Nanobody Substitutions Against a Ribosomal Protein: A Worked Tutorial

The target is chloroplastic 50S ribosomal protein L9 from Dictyosteliales, possibly only one domain of it.

Target sequence: MISSFCLKNNKSSLSLVTSTLRQTESKSYYATEKKKVSVILSEDIPKVGQKGEELEVSKGFARNFFFMKGLAVHATHENRKLYEEFSKKIDYSSRIAEKNNAKAIKSLKKDPKITVMRRSTASGVPVETITPENISYSLKRRRGVIIDSANIIFPDQINTFGDHNIKVVFGPVEIEAVVQFGML

Starting nanobody, numbered sequentially along the chain: QVQLVESGGGSVQAGGSLRLSCAASGVISSNTIMGWFRQAPGKQREFVAAIFAGSGRTYYADSVKGRFTITRDNAKNTMYLQMDSLKPEDTAVYYCNAQTLGSGYGFEEYWGQGTQVTVSS

A model of the two together, with the target as the first chain:
Amino acid sequence: MISSFCLKNNKSSLSLVTSTLRQTESKSYYATEKKKVSVILSEDIPKVGQKGEELEVSKGFARNFFFMKGLAVHATHENRKLYEEFSKKIDYSSRIAEKNNAKAIKSLKKDPKITVMRRSTASGVPVETITPENISYSLKRRRGVIIDSANIIFPDQINTFGDHNIKVVFGPVEIEAVVQFGML
Amino acid sequence: QVQLVESGGGSVQAGGSLRLSCAASGVISSNTIMGWFRQAPGKQREFVAAIFAGSGRTYYADSVKGRFTITRDNAKNTMYLQMDSLKPEDTAVYYCNAQTLGSGYGFEEYWGQGTQVTVSS
């Protein structure tokens, strides 16, 4: 997420990047200060980003590494304008997909239980079977994560109430999850 | 979620060597930068060395350049800091750090708990 901290054209206004934390000051800064800053890459960095790309990095790495080694500049209005021609050429499409996958993996690892609810018949059987599309839709609506239903693998049909183990696949990464199928 | 666990700290005489390890217990993506920071008593935490997980490109603080070497073993998901020609001023708590860089990847940062390195005269 890009920081809501808007950097002005005055580079000195980035004192938060240079702030040094003492033990007592650490607690104060934790309550009032963002731990990340926006920077613009001044050169291509393989697997990370392209010249002109804005990234969020930690204040420690920004001050002591990115700026000191000349790998990035502050994301000020002036620097955004200077890098505008490089910024226009950046293709984010594959990185948007990677971001969606990373967000989904994080969400599923934090909470692997996915609740869906359906009505039952008179005999206590669900009126419909749960599909991978139902799970994809629920995750998008409830958690804001985007997962293609083709990547949601049901080892067995989900046609009874109760807990059902499933897998969600992101290339070589597999995440185990549980569909908790409940009665309305 | 990534958890970082440091090991390899200890006491050594000046001129000696130590190798620090930082084992990661989660997925380290190619857009991750890993590194070492250190904090001596009464001083601010300072950058020591960094490595980009994807490219393997490394960077060092001037105070350790030529003496310290950072490496990463992708198969073991572990980063190392080989510290040679140690000086008393290298005495500090060494912290492993990892961060996924923002923009399309989302920013996340993780720290280890630190390991003590003490260099005697």
């Amino acid at each position: 997420m890009i920081s809501s901290f808007c950097l002005k054209n005055n580079k000195s206004s980035l004192s938060l990047v240079t702030s040094t934390l003492r033990q007592t000051e650490s607690k104060s800064y934790y309550a009032t200060e963002k731990k990340k800053v926006s920077v613009i890459l001044s050169e291509d960095i393989p697997k990370v980003g392209q010249k002109g790309e804005e990234l969020e990095v930690s204040k420690g790495f920004a001050r002591n590494f990115f700026f000191m080694k000349g790998l990035a500049v502050h994301a000020t209005h002036e620097n955004r304008k200077l890098y505008e021609e490089f910024s226009k050429k950046i293709d984010y499409s594959s990185r948007i997909a990677e971001k969606n996958n990373a967000k989904a993996i994080k969400s599923l690892k934090k909470d692997p239980k996915i609740t869906v609810m359906r009505r039952s018949t008179a005999s206590g059987v669900p009126v419909e079977t749960i599909t991978p599309e139902n799970i994809s839709y629920s995750l998008k609506r409830r958690r804001g994560v985007i997962i293609d239903s083709a990547n949601i693998i049901f080892p067995d049909q989900i046609n009874t109430f109760g807990d059902h183990n499933i897998k969600v696949v992101f290339g070589p990464v597999e995440i185990e999850a549980v569909v908790q199928f409940g009665m309305l | 979620q990534v958890q970082l666990v440091e090991s390899g700290g200890g006491s050594v005489q000046a001129g000696g060597s130590l190798r620090l390890s930082c084992a990661a217990s989660g997925v380290i993506s190619s857009n991750t930068i890993m590194g070492w920071f250190r904090q001596a008593p009464g001083k601010q935490r300072e950058f020591v060395a960094a490595i980009f997980a994807g490219s393997g490109r490394t960077y060092y603080a001037d105070s350790v350049k030529g003496r310290f070497t950072i490496t990463r073993d992708n198969a073991k998901n572990t980063m190392y800091l080989q510290m040679d020609s140690l000086k008393p001023e290298d005495t500090a708590v060494y912290y492993c750090n990892a961060q996924t860089l923002g923009s399309g990847y989302g920013f996340e940062e993780y720290w280890g708990q630190g390991t003590q390195v003490t260099v005697s005269s």

Structures and outcomes alike are computed by a prediction model, not measured, and real binding may differ.

Candidate 1. What would you expect if Gly54→Arg were applied to the binder and then tested against the target? The baseline is the starting nanobody, and residue 54 lies in its CDR2. The model gives the baseline no reliable placement on the target, so Gly54 has no contact to name.
Prediction: weaker binding, likely. Arg54 has no dependable placement either. The substitution adds length and positive charge, but the contacts cannot say why that hurts. The baseline stays.

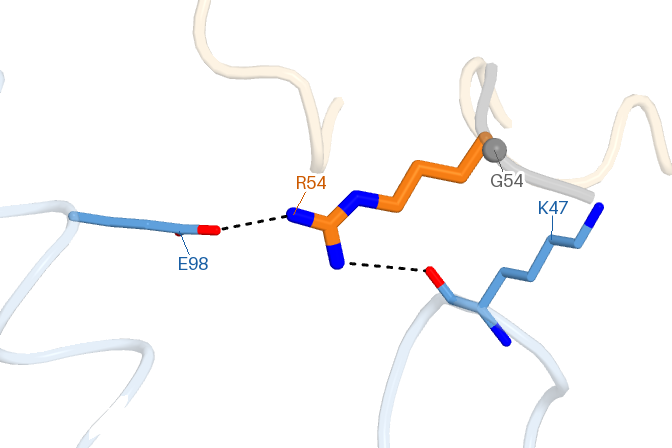
Close-up of Gly54→Arg, with the old side chain in gray, the new one in orange, and target residues Lys47 and Glu98 in blue. Here and below, any dashes link polar atoms that lie close in one sampled model; the text counts only contacts that most of the models share.

Candidate 2. I need a binder at least as good as the baseline. Does the variant with Ile33→Thr in CDR1 and Ser55→Phe in CDR2 clear that bar? Neither original residue has a contact the model can vouch for.
Prediction: no, it falls short. The new pair is no better placed. One substitution trims a greasy side chain and makes it more polar, while the other adds an aromatic ring; the two are not separated, and no contact explains the drop. The baseline is unchanged.

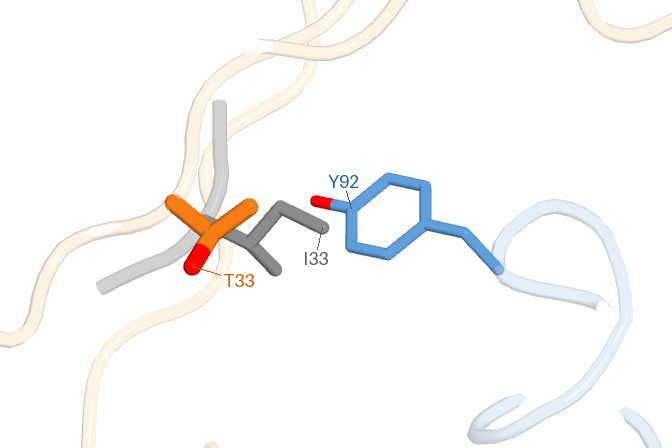
Close-up of Ile33→Thr, with the old binder laid onto the new pose and target residue Tyr92 drawn.

Candidate 3. What do Asn31→Asp in CDR1 and Glu109→Thr in CDR3 do, together, to the strength of the complex? In the baseline, both positions still lack a trustworthy position against the target.
Prediction: they weaken it. One substitution adds a negative charge and the other removes one, so the net charge is unchanged while its location moves. With the new pose also uncertain, the cause stays open. The baseline is kept.

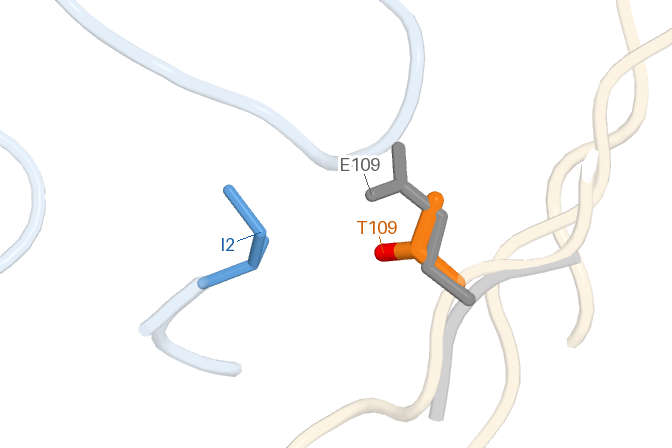
Close-up of Glu109→Thr, with the old binder laid onto the new pose and target residue Ile2 drawn.

Candidate 4. Determine whether binding rises after Ala50→Gly in CDR2 and Gly102→Ile in CDR3. The first removes a small side chain; the second puts a bulky, greasy one where there was none. No baseline contact can be assigned to either residue.
Prediction: no, it falls. Gly50 and Ile102 remain without a firm placement, so neither can be singled out for the loss. The baseline carries on as before.

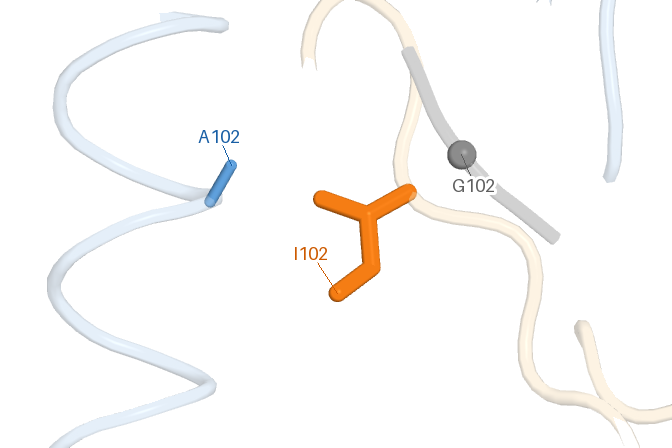
Close-up of Gly102→Ile, with the old binder laid onto the new pose and target residue Ala102 drawn.

Candidate 5. What would you expect if Asn31→Glu and Ile33→Asn in CDR1, plus Gly104→Lys in CDR3, were applied to the binder and then tested against the target? The baseline still offers no reliable contacts at these positions.
Prediction: weaker binding, probably. The three newcomers are all polar or charged, and none settles on the target. Losing the greasy Ile33 may matter, but three substitutions at once leave that a guess. The baseline holds.

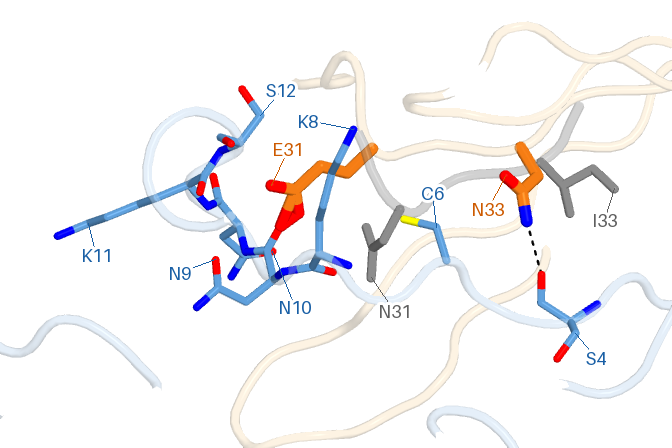
Close-up of Asn31→Glu and Ile33→Asn, with the old binder laid onto the new pose and target residues including Lys8, Lys11 and Ser12 drawn.

Candidate 6. I need a binder at least as good as the baseline. Does the variant with Tyr59→Asn in CDR2 and Asn97→Glu in CDR3 clear that bar? Neither starting residue can be tied to a target partner yet.
Prediction: no, it comes in below. The candidate gives up an aromatic ring and gains a negative charge, and its own pose is equally unsure. Either change could be responsible. The baseline stays put.

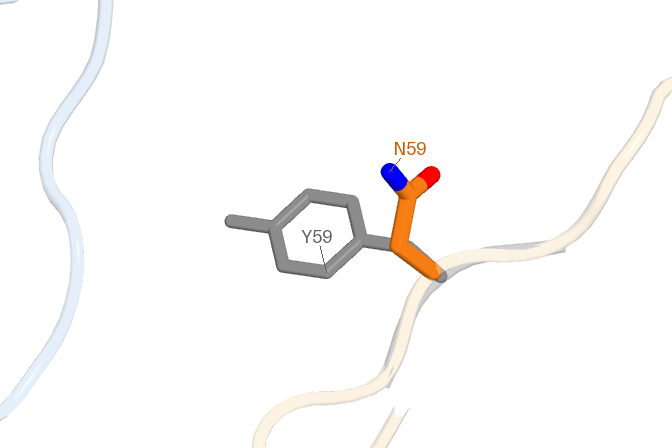
Close-up of Tyr59→Asn, with the old binder laid onto the new pose and no target residue close enough to be drawn.

Candidate 7. What does Phe52→Gly do to the strength of the complex? This single substitution in CDR2 strips away a whole aromatic side chain, though the baseline pose is too uncertain to say what Phe52 touches.
Prediction: it weakens it. Gly52 has no side chain with which to bury greasy surface, which may be the reason, although no contact confirms it. The baseline remains.

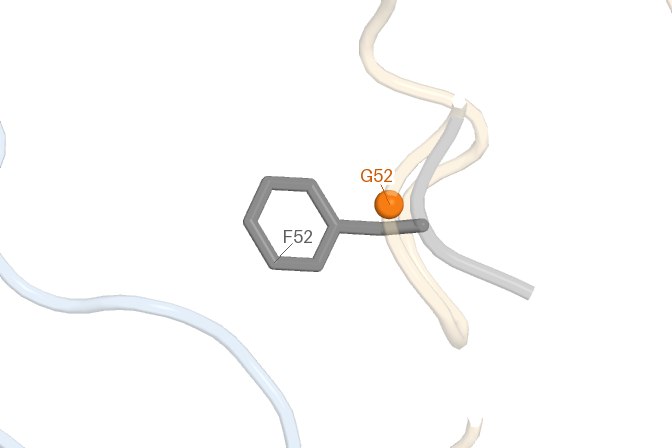
Close-up of Phe52→Gly, with the old binder laid onto the new pose and no target residue close enough to be drawn.

Candidate 8. Determine whether binding rises after Gly54→Trp. Here the CDR2 glycine from Candidate 1 receives a large aromatic side chain instead of a charged one. Its baseline surroundings are still unresolved.
Prediction: no, it falls. Trp54 finds no dependable position. Arginine and tryptophan share little except size, so bulk may be what this position resists. The baseline is still the starting nanobody.

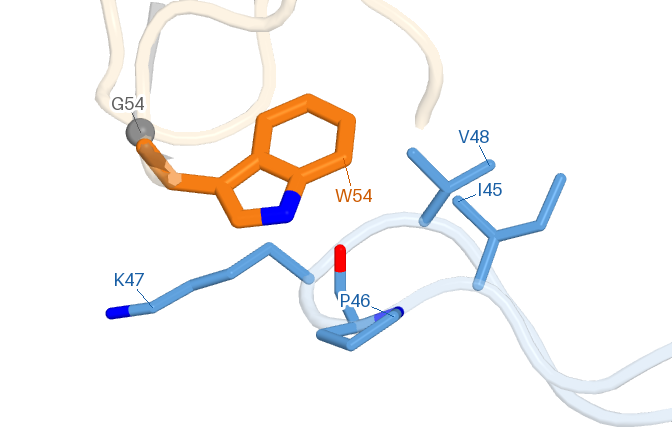
Close-up of Gly54→Trp, with the old binder laid onto the new pose and target residues Ile45, Pro46, Lys47 and Val48 drawn.

Candidate 9. What would you expect if Ser30→Asp in CDR1 and Tyr105→Val in CDR3 were applied to the binder and then tested against the target? Neither Ser30 nor Tyr105 has a reliable contact beforehand.
Prediction: much stronger binding. The model now places both residues. Asp30 lies against the target's Lys47, in a loop, where opposite charges plausibly help. Val105 rests on Tyr92 and Arg95, and its backbone hydrogen-bonds with the backbone of Glu56, in a strand. The gain belongs to the pair, since neither substitution is tested alone. This candidate becomes the baseline.

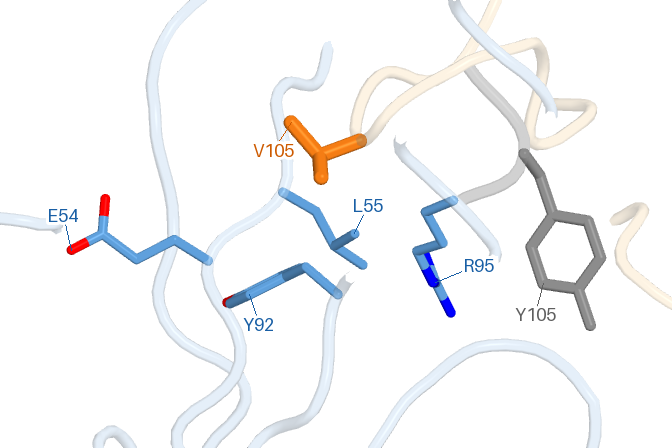
Close-up of Tyr105→Val, with the old binder laid onto the new pose and target residues Glu54, Leu55, Tyr92 and Arg95 drawn.

Candidate 10. I need a binder at least as good as the baseline. Does the Gly106→Thr variant clear that bar? Gly106 is in CDR3, next to Val105, and makes only marginal contact with the target's Glu56.
Prediction: yes, and it surpasses it. Thr106 lies against Lys36 and Glu56 and hydrogen-bonds to Glu56, while neighboring Val105 gains contact with Leu55. A small polar side chain probably suits this charged stretch better than none. With only one substitution made, the predicted gain is its own. The baseline now includes Thr106.

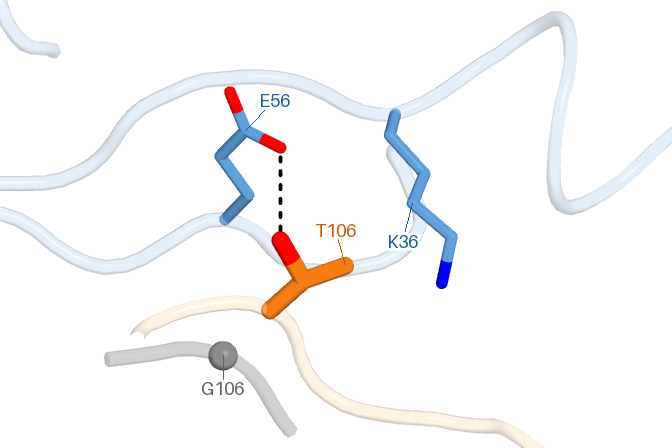
Close-up of Gly106→Thr, with target residues Lys36 and Glu56 drawn.

Candidate 11. What do Gln99→Leu and Ser103→Glu, both in CDR3, do to the strength of the complex? In the baseline, Gln99 sits against Phe61, in a target helix, and Ser103 against the target's Lys99.
Prediction: they weaken it severely. The model no longer places either new residue with confidence, so there are no new contacts to read. Which substitution does the damage cannot be told from this pair. The baseline is retained.

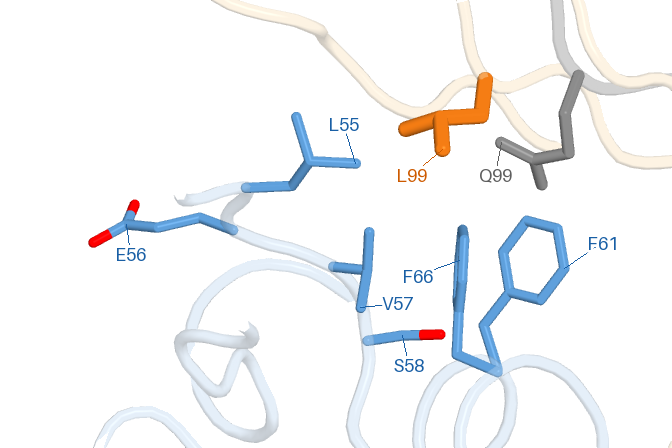
Close-up of Gln99→Leu, with target residues Leu55, Glu56, Val57, Ser58, Phe61 and Phe66 drawn.

Candidate 12. Determine whether binding rises after Ile33→Leu in CDR1 with Thr106→Glu and Glu109→Asp in CDR3. Ile33 rests on Phe61 and Phe66, Thr106 engages Lys36 and Glu56, and Glu109 hydrogen-bonds to Ser58 of the target.
Prediction: no, it falls a long way. The pose shifts. Leu33 keeps both phenylalanines and adds Phe65, but Glu106 holds no steady contact, Asp109 only grazes Ser58, and Val105 loses its backbone pairing with Glu56. Repulsion between Glu106 and the target's Glu56 may contribute, though the three substitutions are not separated. The baseline stands.

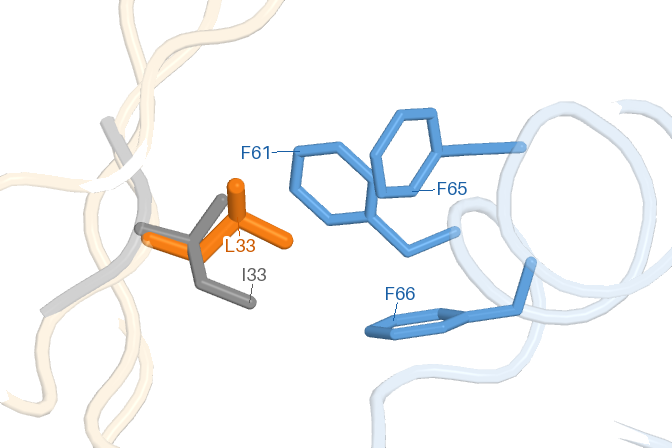
Close-up of Ile33→Leu, with the old binder laid onto the new pose and target residues Phe61, Phe65 and Phe66 drawn.

Candidate 13. What would you expect if Gln99→Leu alone were applied to the binder and then tested against the target? As before, the baseline's Gln99 lies against Phe61.
Prediction: far weaker binding. Leu99 loses its reliable placement, so this substitution is enough by itself to produce a collapse like Candidate 11's. A greasy side chain should tolerate Phe61, so the contacts leave the reason unclear. The baseline does not change.

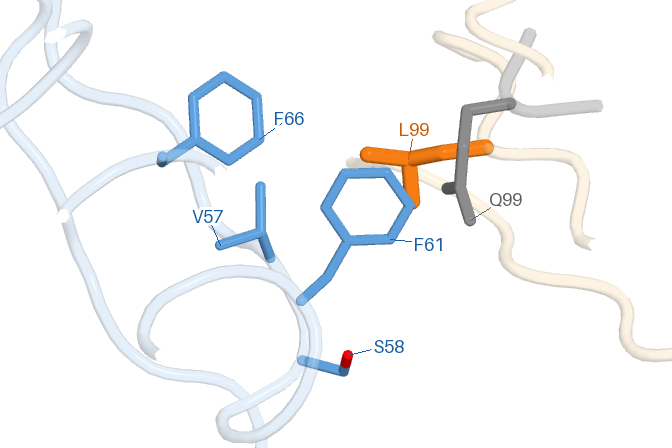
Close-up of Gln99→Leu, with target residues Val57, Ser58, Phe61 and Phe66 drawn.

Candidate 14. I need a binder at least as good as the baseline. Does the variant with Gly54→Asp and Ser55→Ile, both in CDR2, clear that bar? Gly54 is at the edge of contact with the target's Lys47, while Ser55 rests on Pro46.
Prediction: no, it falls short. Yet Asp54 now lies against Lys47, Ile55 keeps Pro46, and Asn31 and Ile33 gain contacts with Lys47 and Phe65. The contact picture looks richer, so it does not explain the loss. The baseline is unaltered.

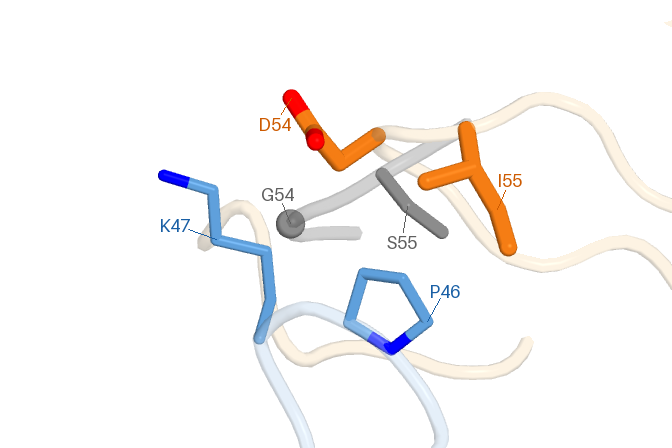
Close-up of Ser55→Ile and Gly54→Asp, with target residues Pro46 and Lys47 drawn.

Candidate 15. What does Ser103→Glu do to the strength of the complex when made alone? Ser103, in CDR3, touches the target's Lys99.
Prediction: nothing notable. Glu103 still rests on Lys99. Opposite charges might be expected to help, but no gain appears; perhaps this contact carries little weight. The baseline is not replaced.

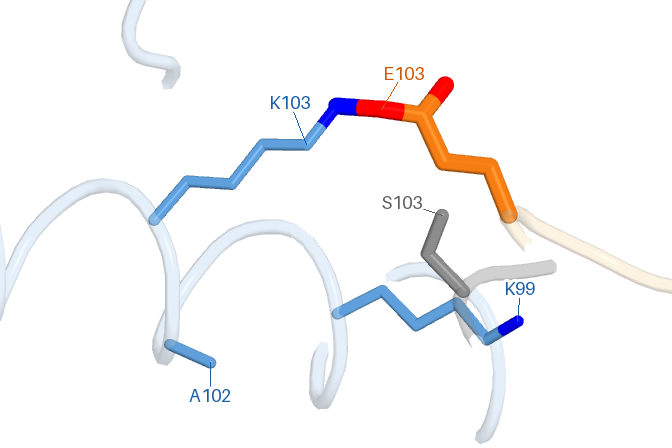
Close-up of Ser103→Glu, with target residues Lys99, Ala102 and Lys103 drawn.

Candidate 16. Determine whether binding rises after Gln99→Leu, Ser103→Glu and Val105→Arg, all in CDR3. Gln99 lies on Phe61, Ser103 on Lys99, and Val105 on Leu55 while its backbone pairs with Glu56.
Prediction: no, it stays flat. The pose shifts, Leu99 keeps Phe61, and Glu103 loses Lys99. Arg105 keeps Val105's contacts, adds a salt bridge with Glu53, and hydrogen-bonds to the backbone of Val48, despite sitting near the like-charged Arg95. Candidate 11 differs only in lacking Arg105, so arginine appears to offset that pair's large loss. The baseline still stands.

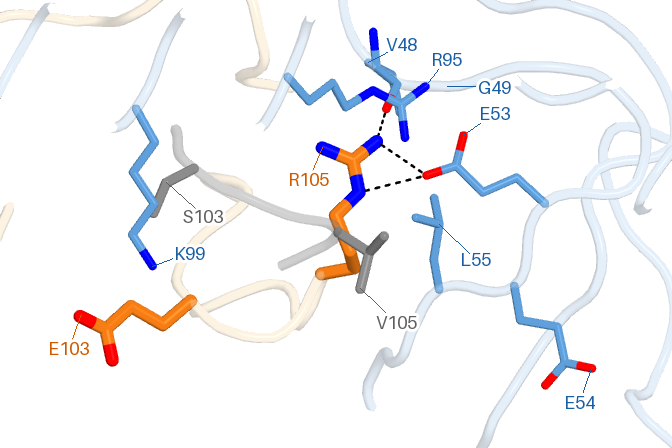
Close-up of Val105→Arg and Ser103→Glu, with target residues Val48, Gly49, Glu53, Glu54, Leu55, Arg95 and Lys99 drawn.

Candidate 17. What would you expect if Thr32→Ser in CDR1, with Gly102→Thr and Val105→Arg in CDR3, were applied to the binder and then tested against the target? Thr32 and Gly102 have no steady target contact; Val105 touches Leu55 and pairs with Glu56 through its backbone.
Prediction: stronger binding, probably. Ser32 and Thr102 still touch nothing steadily. Arg105 again bridges to Glu53 and bonds to Val48's backbone, keeping Leu55 and the Glu56 pairing. Its charge match with Glu53 is the likeliest source of the gain, though the three arrive together. This candidate becomes the baseline.

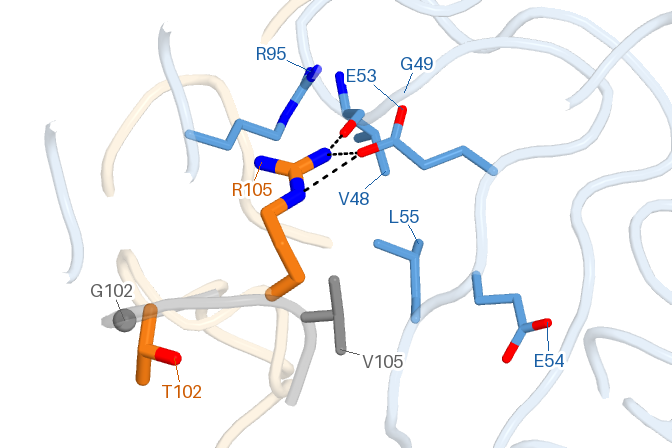
Close-up of Val105→Arg and Gly102→Thr, with target residues Val48, Gly49, Glu53, Glu54, Leu55 and Arg95 drawn.

Candidate 17 is the best design overall, and its predicted binding is far stronger than the starting nanobody's. It carries Asp30, Ser32, Thr102, Arg105 and Thr106.

Final design: QVQLVESGGGSVQAGGSLRLSCAASGVISDNSIMGWFRQAPGKQREFVAAIFAGSGRTYYADSVKGRFTITRDNAKNTMYLQMDSLKPEDTAVYYCNAQTLTSGRTFEEYWGQGTQVTVSS

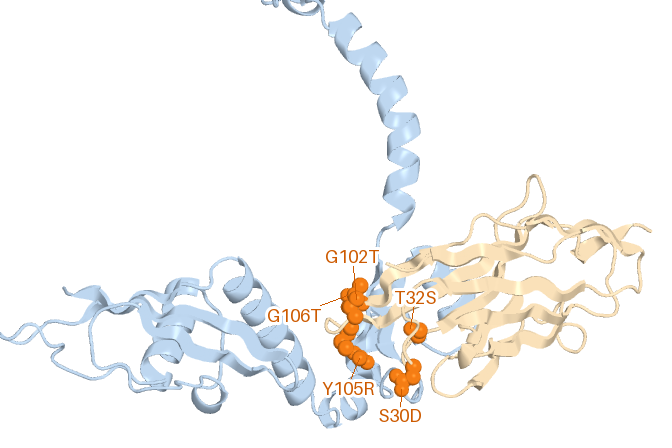
The whole final complex, with the target in pale blue, the binder in pale orange, and the side chains that differ from the start as orange spheres.

What does this target want from a binder? The predictions favor a CDR3 that runs along the target strand around Glu56. Position 105 does best with a long, positive side chain that can reach Glu53, although arginine's benefit is clearest only by comparing combinations. Position 106 favors a small polar residue: threonine beats glycine on its own, while glutamate appears only in a much weaker combination. Glu109 hydrogen-bonds to Ser58, and both replacements tried there, threonine and aspartate, come in losing groups.

The second need is greasy and aromatic surface over the target's Phe61, Phe65 and Phe66. In the final model, Ile33, Phe47, Phe52 and Tyr59 all help cover this patch or its edges. Removing the ring at 52 is predicted to hurt by itself; polar swaps at 33 and 59 also lose, but always with other substitutions alongside.

The third is matched charge at the rim. Asp30 forms a salt bridge with Lys47, and Arg57 forms one with Glu43. An acid does not help everywhere, however: at 103 it changes nothing notable.

As for what to avoid, the predictions disfavor filling position 54, where arginine and tryptophan each lose alone and aspartate loses alongside Ile55. They also warn against leucine at 99 when valine occupies 105, though with Arg105 and Glu103 present it is tolerated. Finally, more contacts do not guarantee a better prediction, as Candidate 14 shows.